Substitutions in a minibinder against a plant LYR protein

The target was a Complex 1 LYR protein domain-containing protein from flowering plants (Mesangiospermae), possibly a single domain of it. Its site was a largely helical surface where hydrophobic side chains lay among several arginines.

Target sequence: MQKALGVYGQVLRLVRRLPKDSRPYYAKYARENFVNYRDVEANDTQFLDELFLRAYNHSLWVLNKYSVDESAATKLKEICCG

Starting binder, 70 residues: MEELKRQIEDITEILKDIGLEEGILNIIDMGAYVLGMSPEYADEIRRIVYNSTREPFSLESAEKVRRALN

The predicted pose of the binder on its target:
Amino acid sequence: MQKALGVYGQVLRLVRRLPKDSRPYYAKYARENFVNYRDVEANDTQFLDELFLRAYNHSLWVLNKYSVDESAATKLKEICCG
Amino acid sequence: MEELKRQIEDITEILKDIGLEEGILNIIDMGAYVLGMSPEYADEIRRIVYNSTREPFSLESAEKVRRALN
């Protein structure tokens, strides 16, 4: 449960590094993912782990798209991949 | 529990940075999530959300916003 909150915060920190014009789109995307994490039952840990790994991979793809250094996602990787 | 409070404060500050409408909705959704998981921190969470939005927070208000977005 608290892991989902950590993932959300780290994704939002990455959104702040994006160009200002793109931030509203990716902030909405992060919010929708956070809402989805809330609805997943806590005992479905394998599904949550898959969602967290997907969130990290998508975030990395976005950072590369906007030429943001991958080192910005180091904390997100630690939370999502362990 | 100090870690949860720290996470909430960090996220609230970032949400204020993002924008008026989306940032407020994100803070309300986050508040509803945290109150649902940690009711023993309810007064602190309400204070943090109020300081960020200048609006009183309740689970009823957060649920209203969620329904409007559907």
């Amino acid at each position: 449960m608290q892991k989902a909150l950590g993932v959300y915060g780290q994704v939002l920190r990455l959104v702040r590094r994006l160009p200002k014009d793109s931030r509203p789109y990716y902030a909405k995307y992060a919010r929708e993912n956070f809402v989805n994490y809330r609805d997943v039952e806590a005992n479905d840990t394998q599904f949550l782990d898959e969602l967290f790994l997907r969130a990290y991979n998508h975030s990395l793809w976005v950072l590369n798209k906007y030429s943001v250094d991958e080192s910005a996602a180091t904390k997100l990787k630690e939370i999502c991949c362990g | 529990m100090e870690e949860l409070k720290r996470q909430i404060e960090d996220i609230t500050e970032i949400l204020k940075d993002i924008g008026l409408e989306e940032g407020i909705l994100n803070i309300i959704d986050m508040g509803a999530y945290v109150l649902g998981m940690s009711p023993e921190y309810a007064d602190e969470i309400r204070r943090i959300v109020y300081n960020s939005t200048r609006e009183p927070f309740s689970l009823e208000s957060a649920e209203k916003v969620r329904r409007a977005l559907n």

At the outset, Ile11, Ile14 and Leu15 of binder helix 1 covered the area around target Leu5, Tyr8 and Leu12. Binder Asp10 and Asp17 formed salt bridges with target Arg13 and Arg16, and Asn26 in binder helix 2 rested against target Arg31. All structures and outcomes here were computed, and experiments might show otherwise. Each mutant was built from and compared with the best design so far, called the template.

M30K replaced a helix 2 methionine that grazed target Leu5 and Phe34. The resulting complex was predicted to be looser than with the template. The lysine mutant could not be placed reliably, perhaps because a positive charge was ill suited to a hydrophobic patch bordered by arginines.

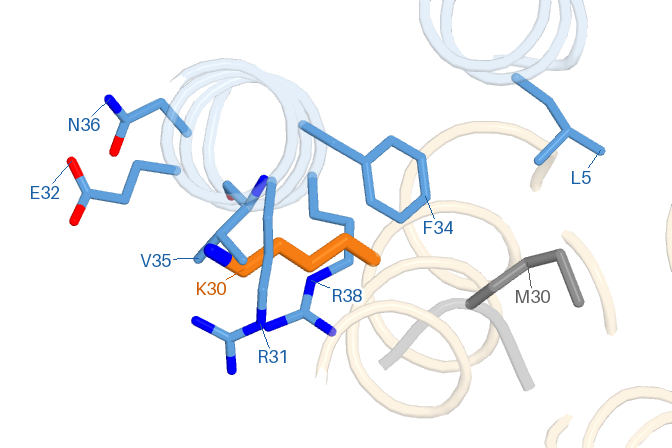
M30K overlaid on the template's pose near target Leu5, Arg31 and Phe34, with the old side chain gray, the new one orange and target residues blue. Here and below, any dashes link polar atoms that lie close in one sampled model; the text goes by what most predictions agree on, which may be fewer bonds.

L4H and I11M were made together in helix 1, where Leu4 brushed target Leu5 and Ile11 lay against target Leu5, Tyr8 and Gly9. The pair's computed effect on binding was unfavorable. No dependable pose emerged. Losing the branched isoleucine may have spoiled a close fit over the glycine, although neither substitution was tested alone.

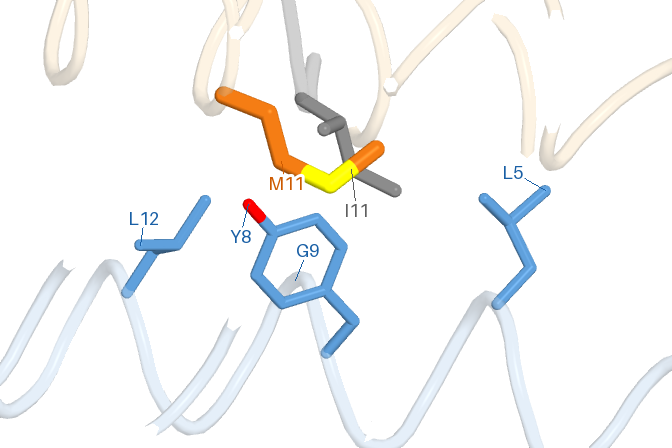
I11M beside target Leu5, Tyr8, Gly9 and Leu12.

I14E and N26E changed Ile14, which contacted target Leu12, Arg13 and Arg16, and Asn26, which contacted target Arg31. Judged against the template, this mutant's modelled hold was looser. Its position on the target was uncertain. Glutamates can pair with arginines, but any such gain may have been outweighed by the loss of hydrophobic cover on target Leu12.

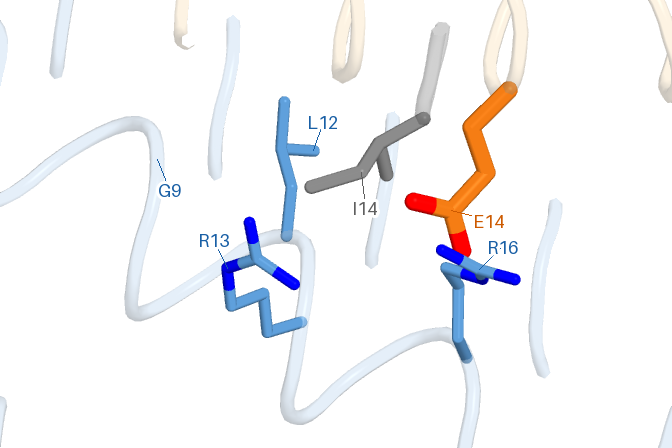
I14E overlaid on the template's pose, with target Gly9, Leu12, Arg13 and Arg16.

Y33M replaced a helix 2 tyrosine that had no consistent contact with the target. The change was predicted to help binding, and this mutant became the template. Met33 settled against target Arg31, Phe34 and Val35, and the pose shifted. Binder Gln7 now met target Leu5 and hydrogen-bonded to the backbone of target Gln2, while binder Asp17 added packing against target Arg16. The flexible methionine probably fitted a surface that the rigid ring could not.

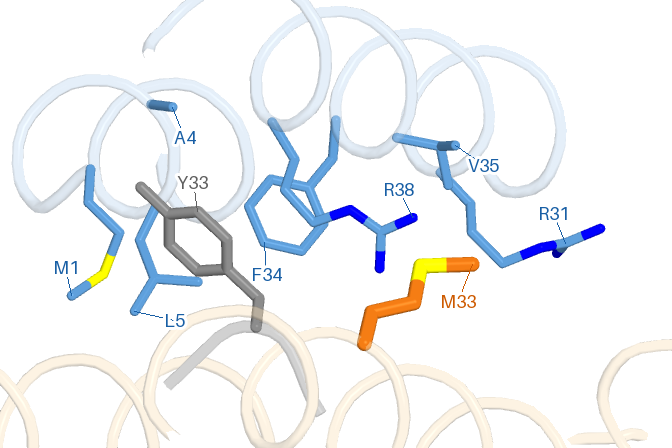
Y33M with target residues including Arg31, Phe34, Val35 and Arg38.

D17H exchanged the helix 1 aspartate that lay against target Arg16 and formed a salt bridge with it. Per the model, it probably lowered affinity. His17 only skimmed target Arg23. Binder Glu22 gained a salt bridge to target Arg31, but binder Ile18 lost its contact with target Arg16 and its backbone hydrogen bond to target Arg23. In this template, the histidine apparently offered too little in return for the lost charge pair.

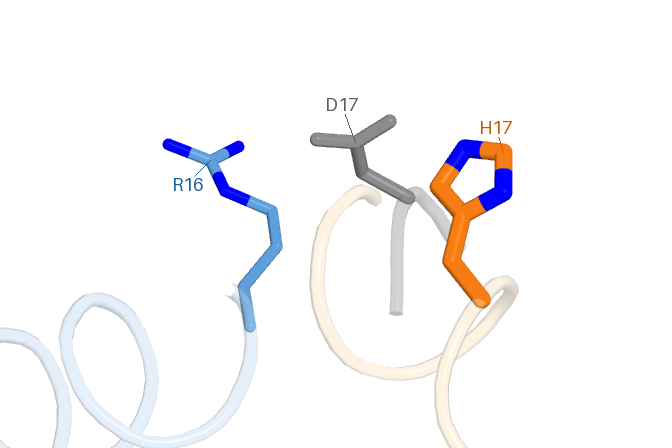
D17H next to target Arg16.

L69D altered a helix 4 leucine in glancing contact with target Lys28 and Arg31. For this substitution, the model expected binding to fall. Asp69 formed salt bridges with both residues, yet binder Leu20 came away from target Arg23 and Pro24. Salt bridges near solvent often contribute little, and these may not have repaid the lost packing.

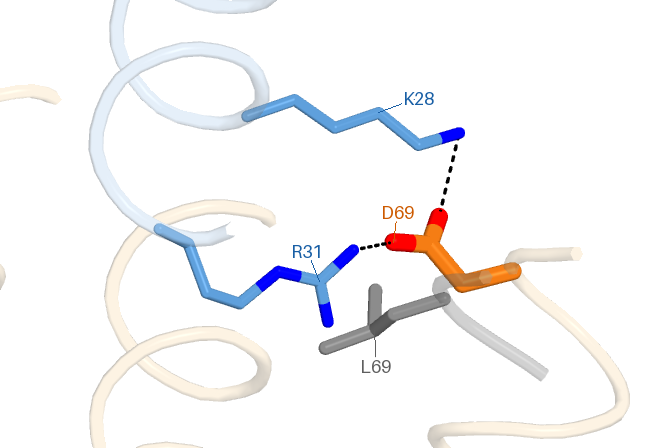
L69D with target Lys28 and Arg31.

M37G removed a helix 2 side chain that rested on target Met1, Phe34 and Arg38. The modelled complex was much looser than with the template, and no reliable pose was found. Glycine offers almost no packing surface and tends to destabilize helices, and either could explain the result.

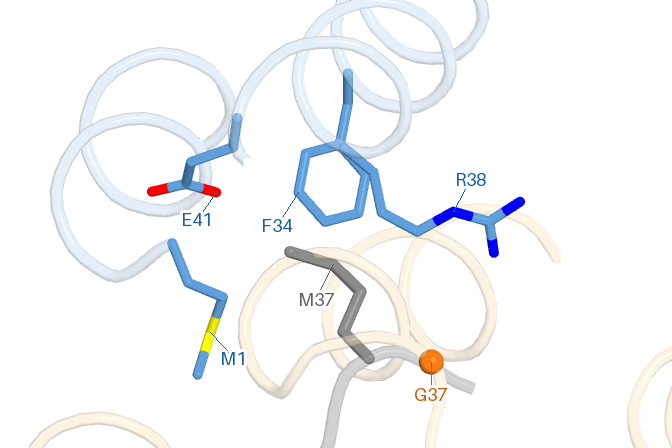
M37G overlaid on the template's pose, with target Met1, Phe34, Arg38 and Glu41.

M30I returned to binder Met30, which in this template lay against target Tyr8. The predicted effect on binding was unfavorable. Ile30 kept that contact, but binder Ile18 and Leu20 lost interactions with target Arg23, and binder Met37 left target Phe34. Taken with M30K, this suggested that the position suited a side chain both nonpolar and unbranched.

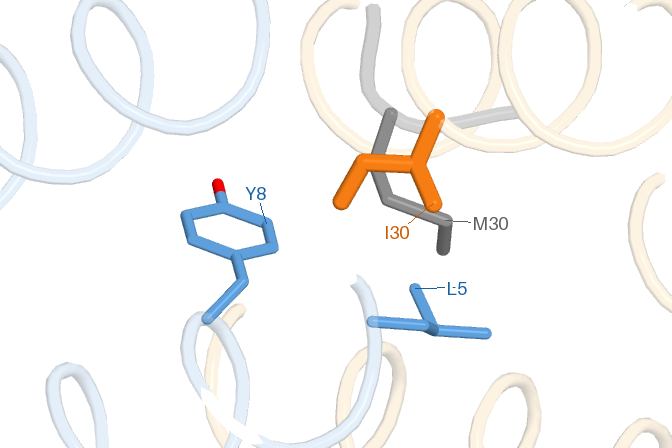
M30I beside target Leu5 and Tyr8.

L4A shortened a helix 1 leucine that now leaned on target Met1. The mutant's predicted hold was neither firmer nor looser than the template's, so the template was kept. Ala4 lightly touched target Met1, Gln2 and Leu5, and binder Tyr41 picked up contact with target Met1. The leucine's bulk seemed dispensable.

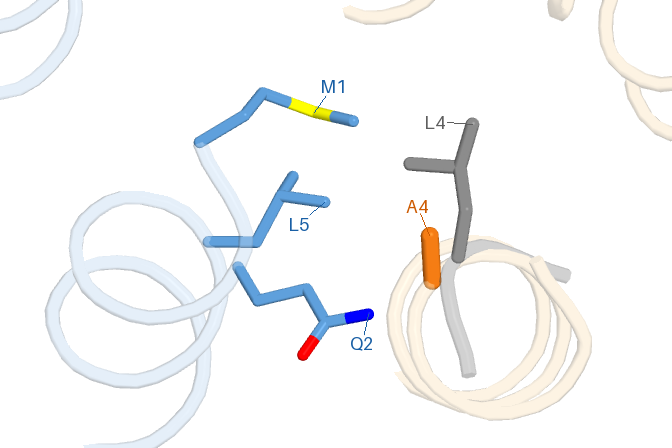
L4A with target Met1, Gln2 and Leu5.

D17H was next combined with P56N. Binder Asp17 was paired with target Arg16, while Pro56 in helix 3 made no lasting target contact. The double change was predicted to help binding greatly, and both substitutions entered the template. In a shifted pose, His17 lay against target Arg16 and hydrogen-bonded through its backbone to target Arg23. Binder Glu13 took over the salt bridge to target Arg16, and binder Ile14 and Ile18 gained contacts with target Arg16 and Ala27, respectively. Asn56 stayed off the interface. Since D17H alone had fared worse on the same template, P56N made the difference, possibly by letting the binder's backbone adjust, though it was never tried by itself.

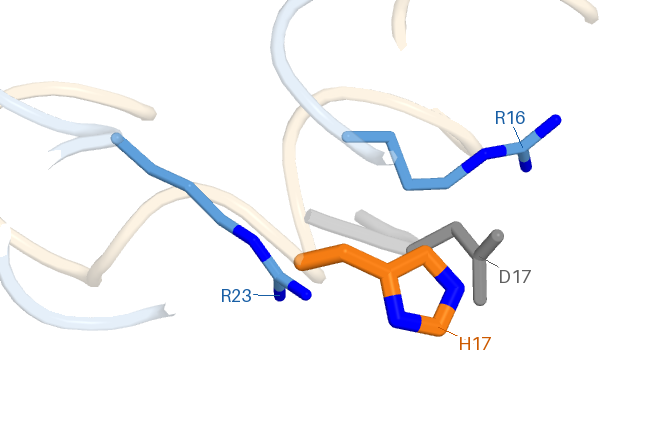
D17H with target Arg16 and Arg23.

E22R and M33L both fell in helix 2. Glu22 had lain along target Pro24, Ala27 and Lys28, with a hydrogen bond to the Lys28 backbone and a salt bridge to target Arg31. Met33 had covered target Phe34, Val35 and Arg38. Per the model, the pair probably lowered affinity sharply. No trustworthy pose resulted. Charge reversal beside target Lys28 and Arg31 was a plausible cause, but this mutant could not separate it from the leucine's effect.

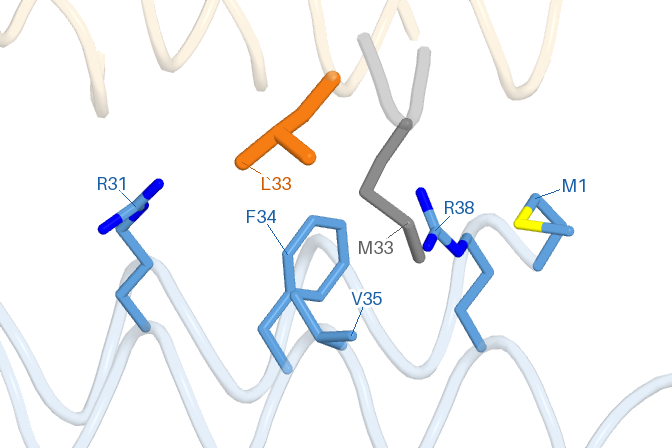
M33L with target Met1, Arg31, Phe34, Val35 and Arg38.

N26Q lengthened the helix 2 asparagine that hydrogen-bonded to target Tyr8 and touched target Arg31. The model expected binding to fall. Gln26 kept both interactions and added packing and a hydrogen bond to the backbone at target Ala27. However, binder Glu22 lost contact with target Pro24 and Ala27, as did binder Ile14 with target Arg16. The longer amide may have made its gains by displacing other parts of the interface.

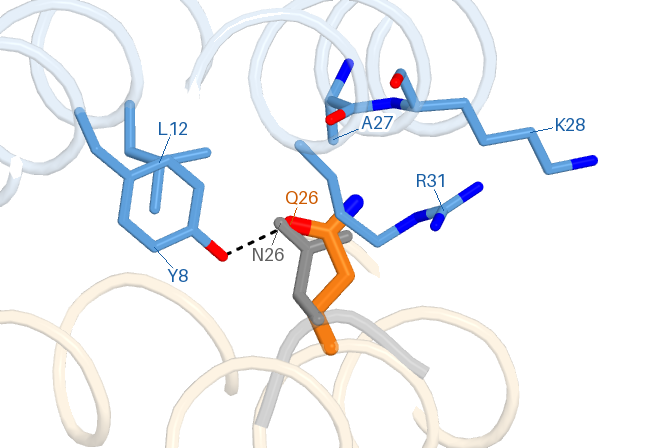
N26Q among target Tyr8, Leu12, Ala27, Lys28 and Arg31.

E13Y replaced the helix 1 glutamate that formed a salt bridge with target Arg16. The complex was predicted to be far looser than with the template. The mutant had no well-defined placement. With binder position 17 no longer acidic, Glu13 was probably the main charge partner of target Arg16, a role tyrosine could not fill.

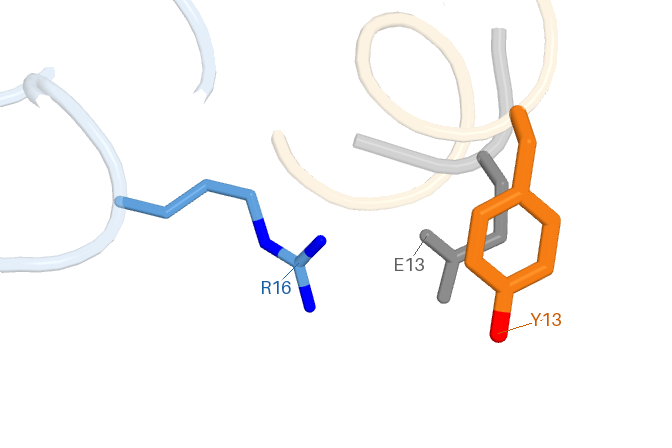
E13Y next to target Arg16.

H17D and E55L were made together. His17 had engaged target Arg16 and Arg23, whereas Glu55 in helix 3 had no regular target partner. The computed verdict on binding was strongly unfavorable. Asp17 regained its salt bridge to target Arg16, but binder Glu13 lost its own, and binder Ile18 and Glu22 slipped from target Val15 and Ala27. The two acids may have competed for one arginine, although E55L could also have contributed.

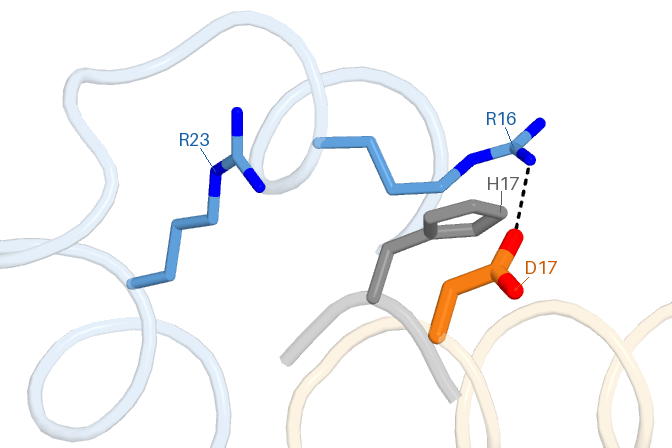
H17D with target Arg16 and Arg23.

R47E reversed the charge of a helix 3 residue with no persistent target contact. Judged against the template, the mutant's predicted hold was firmer, and the substitution was carried forward. Glu47 also stayed clear of the target, while binder His17 gained a hydrogen bond to target Arg16. Direct contacts at position 47 did not explain the result, but a more negative binder may have suited the basic site.

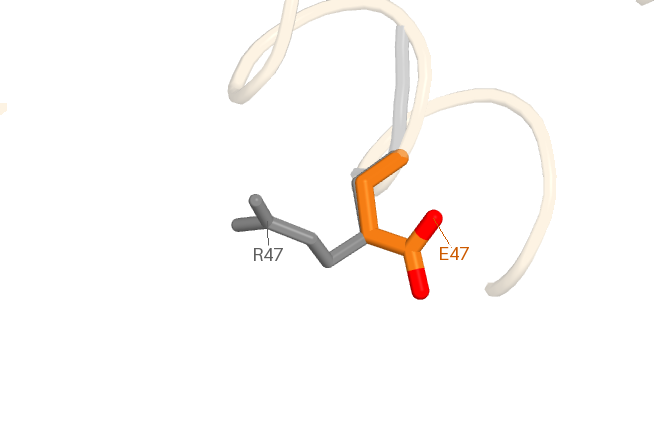
R47E, with no target residue near enough to be drawn.

M33L was then made alone, at a methionine that spanned target Met1, Phe34, Val35 and Arg38. The change was predicted to hurt binding badly. Leu33 reached only target Phe34 and Arg38. As with the original tyrosine, hydrophobic character did not seem to be enough without methionine's slender, flexible reach.

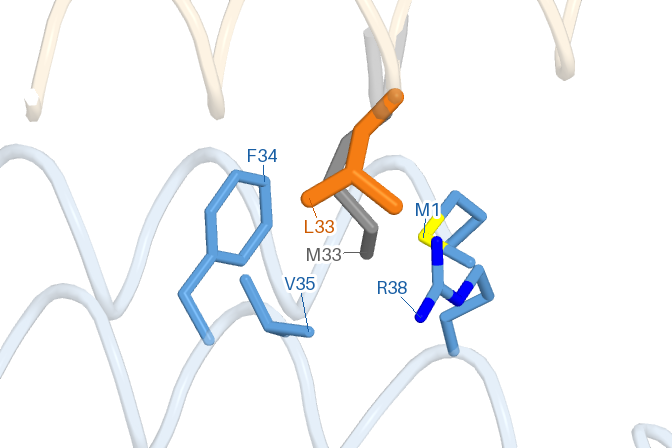
M33L with target Met1, Phe34, Val35 and Arg38.

The best design overall carried D17H, Y33M, R47E and P56N. It had a confidently modelled interface and was predicted to bind far better than the starting binder.

Final sequence: MEELKRQIEDITEILKHIGLEEGILNIIDMGAMVLGMSPEYADEIREIVYNSTRENFSLESAEKVRRALN

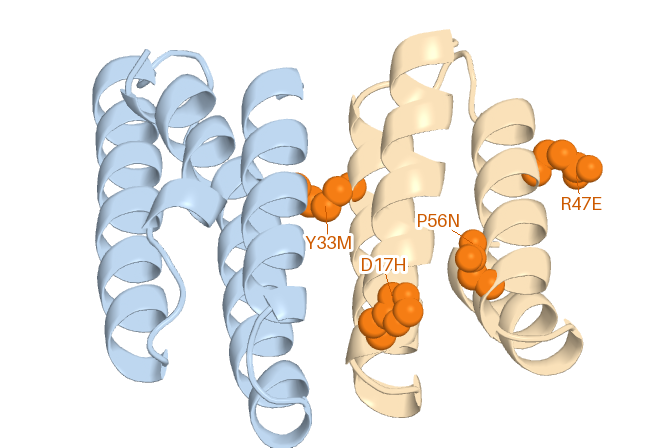
The whole final complex, with the target pale blue, the binder pale orange and the side chains that differ from the start as orange spheres.

The predictions favored a binder that laid two helices across the target's hydrophobic surface and met the surrounding arginines with acids. On binder helix 1, Ile11, Ile14, Leu15 and Ile18 covered target Leu5, Tyr8, Leu12, Val15 and Ala27. Binder Asp10 paired with target Arg13, and target Arg16 was best served by Glu13 with His17, a histidine favored only alongside Asn56. On binder helix 2, the preference was for methionines at 30, 33 and 37 over target Met1, Tyr8, Phe34 and Val35, and for a short amide at 26 bonded to target Tyr8. Binder Glu22 and Asp29 supplied the acids for target Arg31. Away from the interface, glutamate was preferred to arginine at binder position 47.

The predictions went against mutants that put charges into the hydrophobic contacts, branched or removed the helix 2 methionines, or gave up the acids at binder positions 13 and 22. They also disfavored extra salt bridges or hydrogen bonds, as in L69D and N26Q, that came at the cost of packing elsewhere.